# Substitutions in an antibody Fv against a Geodermatophilus zinc finger

The target is a zinc finger from Geodermatophilus: MSAPTVAATVVAARSRAHGPTTALWHAVSLHRPTAEVDGACELTLCGSLARIDVDQPWPTPARDVCPACVVLTR

The starting Fv, numbered sequentially along each chain (H: heavy, L: light; unprefixed residues are the target's): VH: QVQLKESGPGLVAPSQSLSITCTVSGFSITYYAVNWVRQPPGKGLEWLGMIEFDGSTNYNSALKSRLSISKDNSKSQVFLKMNSLHTDDTARYYCARGTSEGMDYWGQGTTLTVSS VL: DIQMTQSPASLSASVGETVTITCRASGNIYGQLAWYQQKQGKSPQLLVYYASKLADGVPSRFSGSGSGTQYSLKINSLQPEDFGSYYCQHYYSYPLTFGGGTKLEIK

Co-folded model of the target and the binder:
């Protein structure tokens, strides 16, 4: 199983709540400078959209964390 | 080794429902989203929707009222259901794995013909 | 919803030529764009992601560029295996819409 570009910088991104879905912190592999990506919506390692917050670390200390992204960044 | 394979009924009548199964191997659908895409004969690609690692779904807004995507994690299967079929729904239907790079692996597709 | 306008719809070129295919998004997609190649009778394959990053195994004669609403796929020194259809797709917001496609035919 190949992980997508995990050698790049990994940052946290927040999914939005919609329907029964709770907002979660996800991992995003950066391919652009951080100055260009803050606040952008990007595909997370698990293939869903989330909004990048360059000030939020990955791994994040926050509680609502996507378990798939945790596994994919190990 | 990542593989996806679609299977469906081939031919259905208008107003009936479609059920297509995507069976995957080489990755877990508890870690990756799966997308559904269709292609009418001689035409372009149309994104239908996707199912996320936790079962959450997002749908093409034009088709949302007729679509349902679900999965069975233990069988490594994702299901597309579409109700109230029209002849315009005739197409090749693909499932594809979603990652941060987009849809990196696609199934071979299965053809649905909607005809009386 | 963001719409993708892809041009040209079809293009004829000879082996060895360089061609450019363009996509315009109806709103800023911030580089959240992939290109897919579909050879006749086959499934689409990912070529480019994040507007300019080549997927694994894609020859360096392919390059993607662009920002904002304007994006391009350039194919240098066309080879016989490059003929087929090309699609852009944005992934900035749901729905993840495709462009209308470009059919690249041998001249």
């Amino acid at each position: 199983m190949s992980a997508p570009t995990v050698a790049a910088t990994v940052v946290a991104a927040r999914s939005r709540a919609h329907g029964p879905t709770t907002a979660l912190w996800h991992a995003v592999s950066l391919h652009r400078p951080t100055a260009e990506v803050d606040g952008a919506c990007e595909l997370t390692l698990c293939g869903s959209l989330a909004r990048i917050d360059v000030d939020q670390p990955w791994p994040t200390p926050a509680r609502d964390v996507c378990p798939a992204c945790v596994v994919l960044t190990r | 080794q990542v593989q996806l394979k679609e299977s469906g009924p081939g031919l259905v009548a208008p107003s009936q429902s479609l059920s297509i199964t995507c069976t995957v191997s080489g990755f877990s659908i508890t870690y990756y989203a799966v997308n559904w895409v269709r292609q009418p004969p001689g035409k372009g690609l149309e994104w239908l929707g996707m199912i996320e690692f936790d079962g959450s779904t997002n749908y093409n807004s034009a088709l949302k009222s007729r679509l349902s995507i679900s999965k069975d994690n233990s069988k490594s299967q994702v299901f597309l259901k579409m109700n109230s079929l029209h002849t315009d729904d005739t197409a090749r239907y693909y499932c594809a794995r979603g990652t941060s790079e987009g849809m990196d692996y696609w199934g071979q597709g299965t053809t649905l013909t909607v005809s009386s | 919803d963001i719409q993708m306008t892809q041009s040209p719809a079809s293009l004829s070129a000879s082996v060895g030529e360089t061609v450019t295919i363009t996509c315009r998004a109806s709103g800023n997609i911030y580089g959240q764009l992939a290109w897919y190649q579909q050879k006749q009778g086959k499934s689409p394959q990912l070529l480019v992601y994040y507007a300019s990053k080549l997927a694994d195994g894609v020859p360096s004669r392919f390059s993607g560029s662009g920002s904002g609403t304007q994006y391009s796929l350039k194919i240098n020194s066309l080879q016989p295996e490059d003929f087929g259809s090309y699609y852009c797709q944005h992934y900035y917001s749901y729905p993840l819409t495709f462009g209308g496609g470009t059919k690249l035919e041998i001249k």

All structures and binding changes here are computed predictions, not laboratory measurements.

## Round 1: H:threonine 99 to lysine, H:tyrosine 105 to phenylalanine, L:tyrosine 49 to histidine

Predicted affinity after these substitutions stands below that of the parent sequence, which is kept. In the parent, H:Thr99 in CDR-H3 grazes Leu43, Thr44, Leu45 and Gly47, framework L:Tyr49 rests on His31, and H:Tyr105 makes no steady contact. The variant has no reliable pose, and no single change can be blamed.

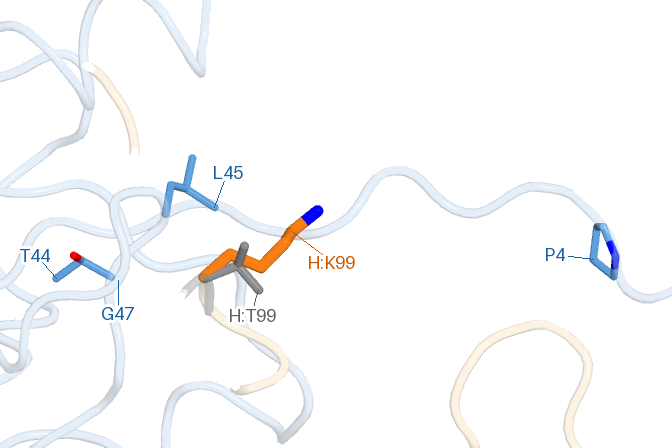
H:threonine 99 to lysine near Thr44, Leu45 and Gly47, with the old side chain gray, the new one orange and target residues blue. The close-ups each come from a single predicted structure, whose polar contacts are dashed; the description keeps to bonds found in a majority of the models.

## Round 2: H:serine 100 to leucine

When leucine is modeled here, the complex is greatly destabilized, so serine stays. H:Ser100 forms a backbone-to-backbone hydrogen bond with Thr44, a strand residue, and lies against Leu45. The variant finds no dependable placement, perhaps because such close backbone pairing leaves little room for a larger side chain.

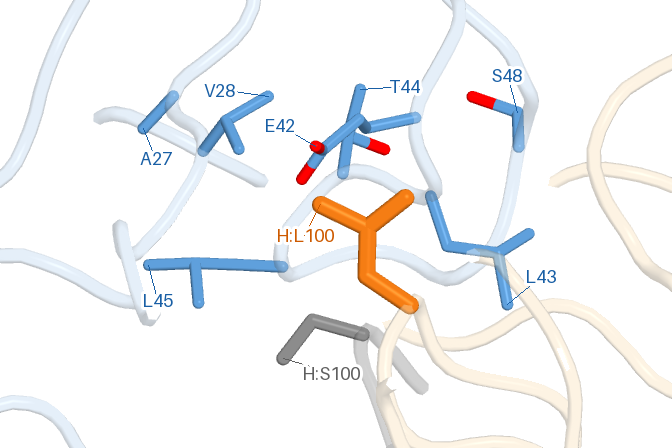
H:serine 100 to leucine, overlaid on the parent's pose near Leu43, Thr44 and Leu45.

## Round 3: H:serine 100 to isoleucine

With isoleucine introduced, the predicted complex is far weaker, and serine again stays. The pose is uncertain here too. Two differently branched hydrophobic residues fare alike, suggesting that the approach to Thr44 needs something small or polar.

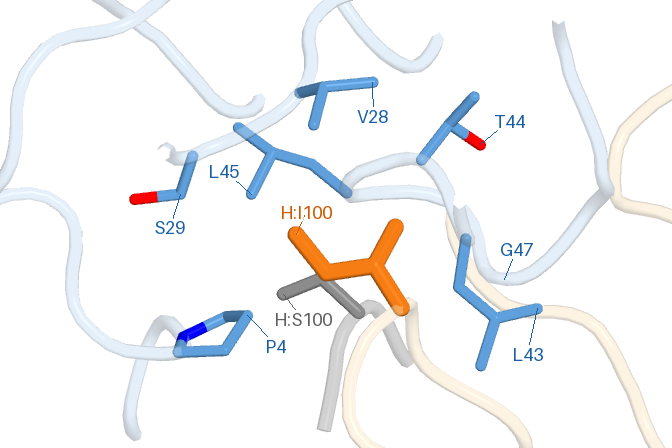
H:serine 100 to isoleucine, overlaid on the parent's pose near Leu43, Thr44 and Leu45.

## Round 4: H:glycine 98 to tyrosine

The tyrosine variant is expected to be less able to bind, and is dropped. H:Gly98 in CDR-H3 only brushes Cys46 and Gly47. Tyrosine's contacts cannot be assigned with confidence, but a ring may crowd this spot or restrict a loop shape that glycine allows.

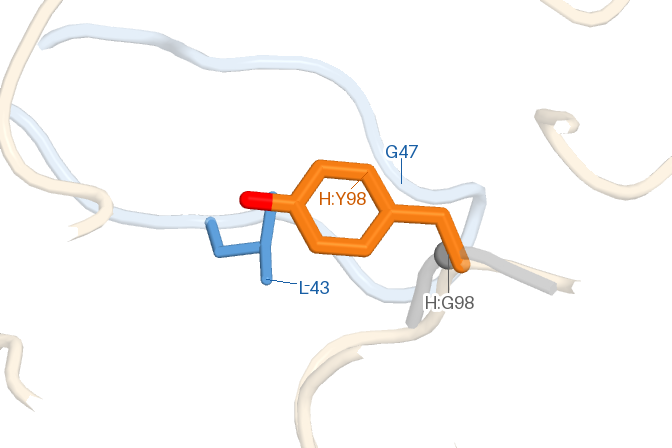
H:glycine 98 to tyrosine beside Leu43 and Gly47.

## Round 5: H:alanine 33 to leucine, L:tyrosine 91 to arginine, L:serine 93 to aspartate

The prediction in short: likely much worse binding, so the parent sequence stands. H:Ala33 in CDR-H1 pairs its backbone with that of Cys46 and sits against Gly47. In CDR-L3, L:Tyr91 covers Leu43 and L:Ser93 skims Leu49. No trustworthy pose emerges. Crowding at Gly47 or a charge against Leu43 could be responsible, but the effects are not separated.

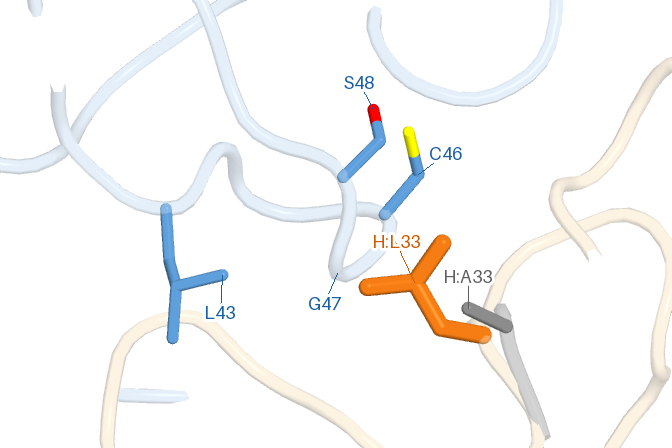
H:alanine 33 to leucine, overlaid on the parent's pose near Cys46, Gly47 and Ser48.

## Round 6: H:threonine 99 to serine, L:glutamine 32 to serine, L:tyrosine 91 to leucine

Computed affinity after these substitutions stands above the parent's, and all three are carried forward. H:Ser99 keeps threonine's light contacts. L:Ser32 in CDR-L1 keeps the hydrogen bond to the Cys41 backbone but no longer leans on Glu42, while L:Leu91 takes over the nonpolar contact with Leu43. Elsewhere, L:Tyr92 gains packing on Ala40 and H:Glu52 loses its packing on Ser48. Smaller side chains may let the loops seat better, though none can be credited alone.

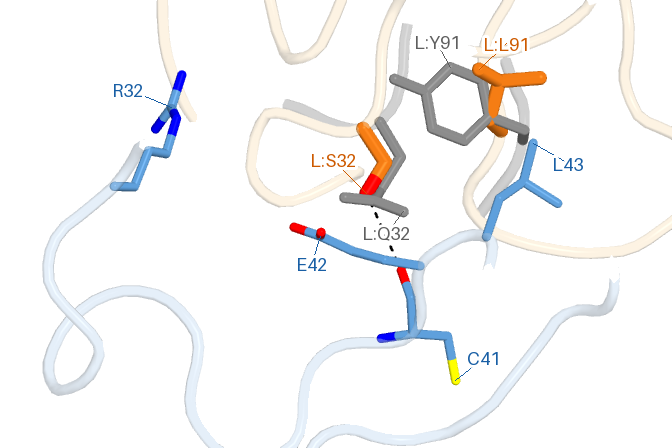
L:glutamine 32 to serine and L:tyrosine 91 to leucine near Cys41, Glu42 and Leu43.

## Round 7: L:tyrosine 30 to asparagine

When asparagine is modeled, the complex is stabilized, and this becomes the parent sequence. Like the tyrosine, L:Asn30 in CDR-L1 touches Ala40, and its backbone now also hydrogen-bonds to Arg32. That polar link plausibly outweighs the accompanying loss of contact between L:Tyr92 and Ala40.

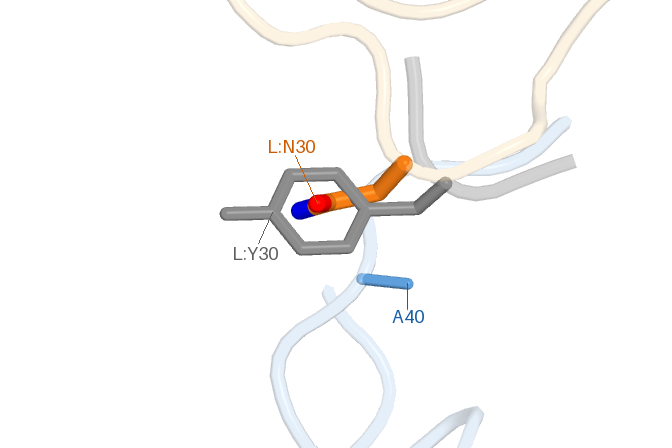
L:tyrosine 30 to asparagine beside Ala40.

## Round 8: L:tyrosine 92 to asparagine

With this substitution, the predicted complex is about as tight as before, and the parent is retained. L:Tyr92 in CDR-L3 lies against Cys41, whereas asparagine merely grazes Cys41 and Leu49. The ring's packing apparently contributes little.

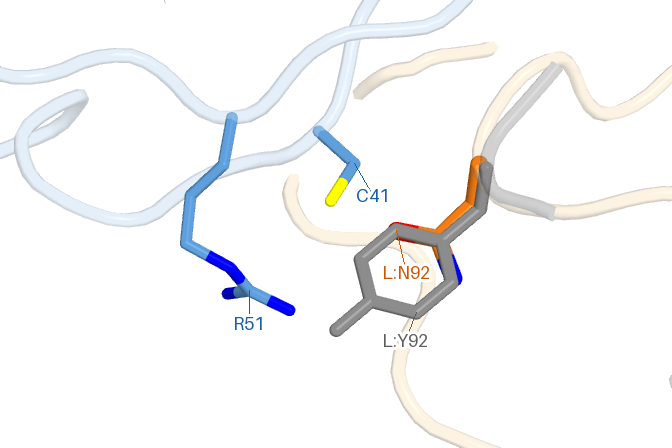
L:tyrosine 92 to asparagine near Cys41 and Arg51.

## Round 9: H:glutamate 52 to tyrosine

This variant is predicted to be far less able to bind, so glutamate remains. In the current parent, H:Glu52 in CDR-H2 hydrogen-bonds to Ser48. Tyrosine gives up that bond and rests on His18 instead. A carboxylate suits the serine hydroxyl, and the bulkier ring may also fit poorly.

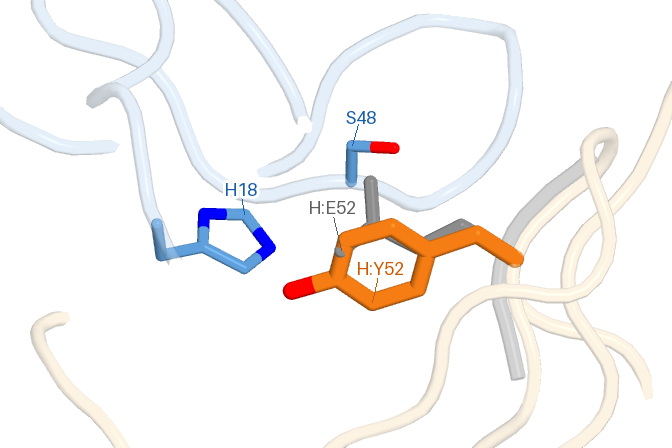
H:glutamate 52 to tyrosine near His18 and Ser48.

## Round 10: L:serine 32 to arginine

The short version: likely worse binding in the model, and serine is kept. Arginine preserves the bond to the Cys41 backbone and adds salt bridges with Asp38 and Glu42, but brings its positive charge close to the target's Arg32.

The surroundings shift too. New hydrogen bonds join L:Asn30 to Asp38 and L:Tyr50 to Arg32, and L:Tyr92 regains Ala40. Lost are the bond from the L:Asn30 backbone to Arg32, the bond from H:Glu52 to Ser48, and L:Tyr50's packing on Glu42. Repulsion and rearrangement seem to cost more than the salt bridges return.

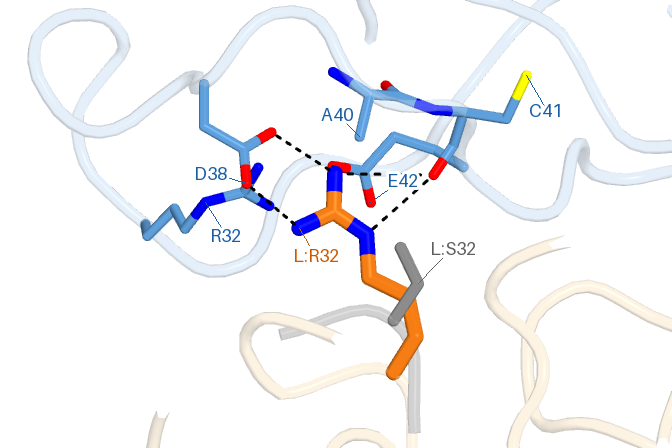
L:serine 32 to arginine among Arg32, Asp38, Cys41 and Glu42.

## Round 11: L:glycine 31 to tyrosine

Predicted affinity stands above that of the parent sequence, which this variant replaces. L:Gly31 in CDR-L1 scarcely reaches Arg32, while tyrosine lies against it, a pairing that suits an aromatic ring and a flat, charged guanidinium group. L:Tyr50 in CDR-L2 also gains packing on Arg32 and hydrogen bonds to Arg32 and Glu42. These additions appear to more than repay the loss of the L:Asn30 backbone bond to Arg32.

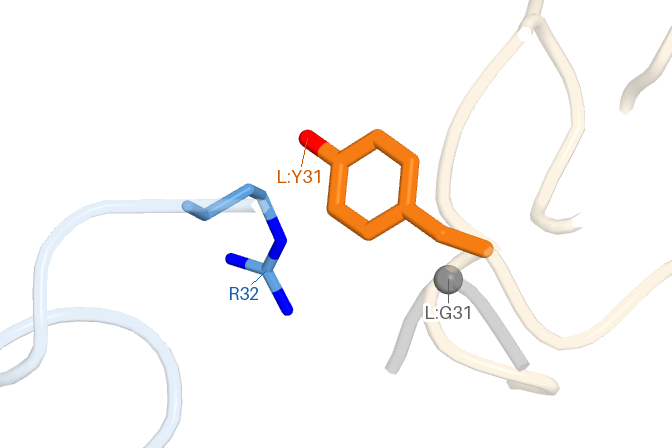
L:glycine 31 to tyrosine beside the target's Arg32.

## Round 12: H:alanine 33 to glutamate, H:aspartate 54 to tyrosine, L:tyrosine 31 to glutamate

When these substitutions are modeled, the complex is strongly destabilized, and none is kept. They enlarge the residue at Cys46 and Gly47, alter a faint CDR-H2 contact with Thr21, and remove the ring from Arg32. The resulting pose is unreliable. As in round 5, a larger residue at H:33 accompanies a large loss, but again other changes come with it.

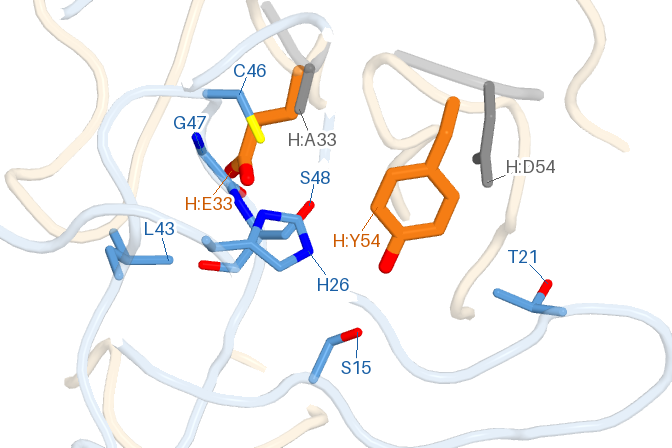
H:alanine 33 to glutamate and H:aspartate 54 to tyrosine, overlaid on the parent's pose near Thr21, Cys46 and Gly47.

## Round 13: H:phenylalanine 53 to leucine

With leucine introduced, the computed complex is weaker, so phenylalanine stays. H:Phe53 in CDR-H2 spans Leu24, Cys66, Pro67 and Ala68. Leucine keeps Cys66 and Ala68 and picks up Cys46, while H:Glu52 gains packing on Ser48, but Leu24 and Pro67 are lost. This broad nonpolar patch seems to need the ring's reach.

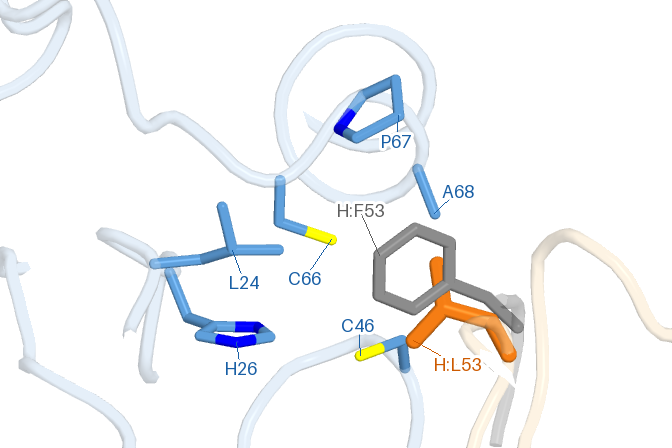
H:phenylalanine 53 to leucine among Leu24, Cys46, Cys66, Pro67 and Ala68.

## Round 14: H:tyrosine 32 to isoleucine

The isoleucine variant is expected to bind less well, and is set aside. Both residues at this CDR-H1 position rest on Leu72 in a target helix, and the variant even adds contacts of L:Asn30 with Ala40 and L:Tyr49 with His31. The contacts do not explain the decline.

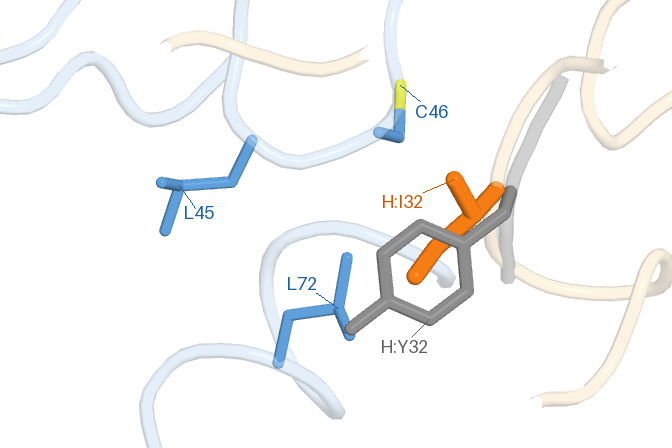
H:tyrosine 32 to isoleucine near Leu45, Cys46 and Leu72.

## Round 15: H:glycine 98 to phenylalanine

In brief, the prediction is worse binding, and glycine stays. Phenylalanine presses on Leu43 and Gly47, far more closely than glycine's faint touch at Cys46 and Gly47. However, L:Leu91 loses Leu43 and L:Tyr94 loses its hydrogen bond to the Leu49 backbone. The ring seems to displace useful contacts, consistent with tyrosine's result in round 4.

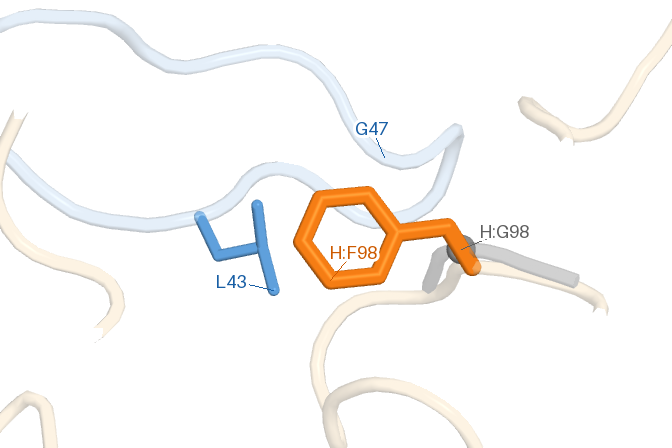
H:glycine 98 to phenylalanine beside Leu43 and Gly47.

## The final design

The best design is that of round 11, predicted to bind far better than the start, with a confidently modeled interface. It carries H:threonine 99 to serine, L:tyrosine 30 to asparagine, L:glycine 31 to tyrosine, L:glutamine 32 to serine and L:tyrosine 91 to leucine.

Its sequence is: VH: QVQLKESGPGLVAPSQSLSITCTVSGFSITYYAVNWVRQPPGKGLEWLGMIEFDGSTNYNSALKSRLSISKDNSKSQVFLKMNSLHTDDTARYYCARGSSEGMDYWGQGTTLTVSS VL: DIQMTQSPASLSASVGETVTITCRASGNINYSLAWYQQKQGKSPQLLVYYASKLADGVPSRFSGSGSGTQYSLKINSLQPEDFGSYYCQHLYSYPLTFGGGTKLEIK

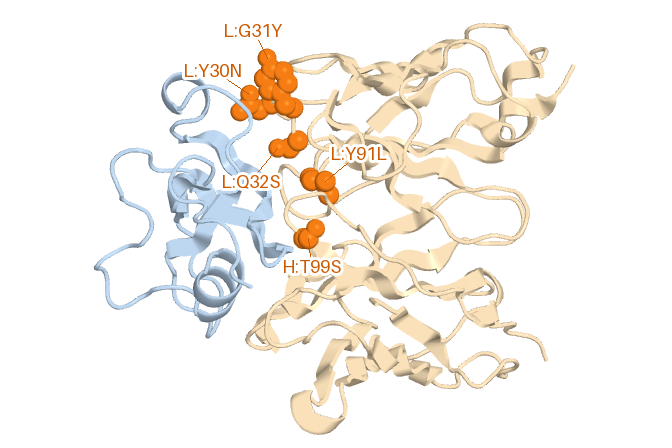
The whole final complex, with the target pale blue, the binder pale orange and the side chains that differ from the start as orange spheres.

## What this target wants from a binder

The predictions favor small residues where the heavy chain approaches Thr44 to Gly47: H:Gly98, H:Ser100 and probably H:Ala33, the last two pairing backbone to backbone. They favor aromatic rings on the nearby nonpolar surface, with H:Phe53 across Leu24 and Cys66 to Ala68, and H:Tyr32 on Leu72. H:Tyr31 adds cover over Ala68, Val71 and Leu72, and H:Ser56 bonds to Thr21, though neither is varied.

On the light chain, the predictions favor surrounding Arg32 with neutral partners: the rings of L:Tyr31 and L:Tyr50, and polar L:Asn30. Compact L:Ser32 bonds to the Cys41 backbone, nonpolar L:Leu91 covers Leu43, and L:Tyr94 holds Leu49. L:92 tolerates losing its ring.

The models argue against bulk at H:98 or H:100, tyrosine in place of H:Glu52, aliphatic replacements for H:Tyr32 or H:Phe53, and arginine at L:32, where even new salt bridges fail to make up for the disturbance around the target's Arg32.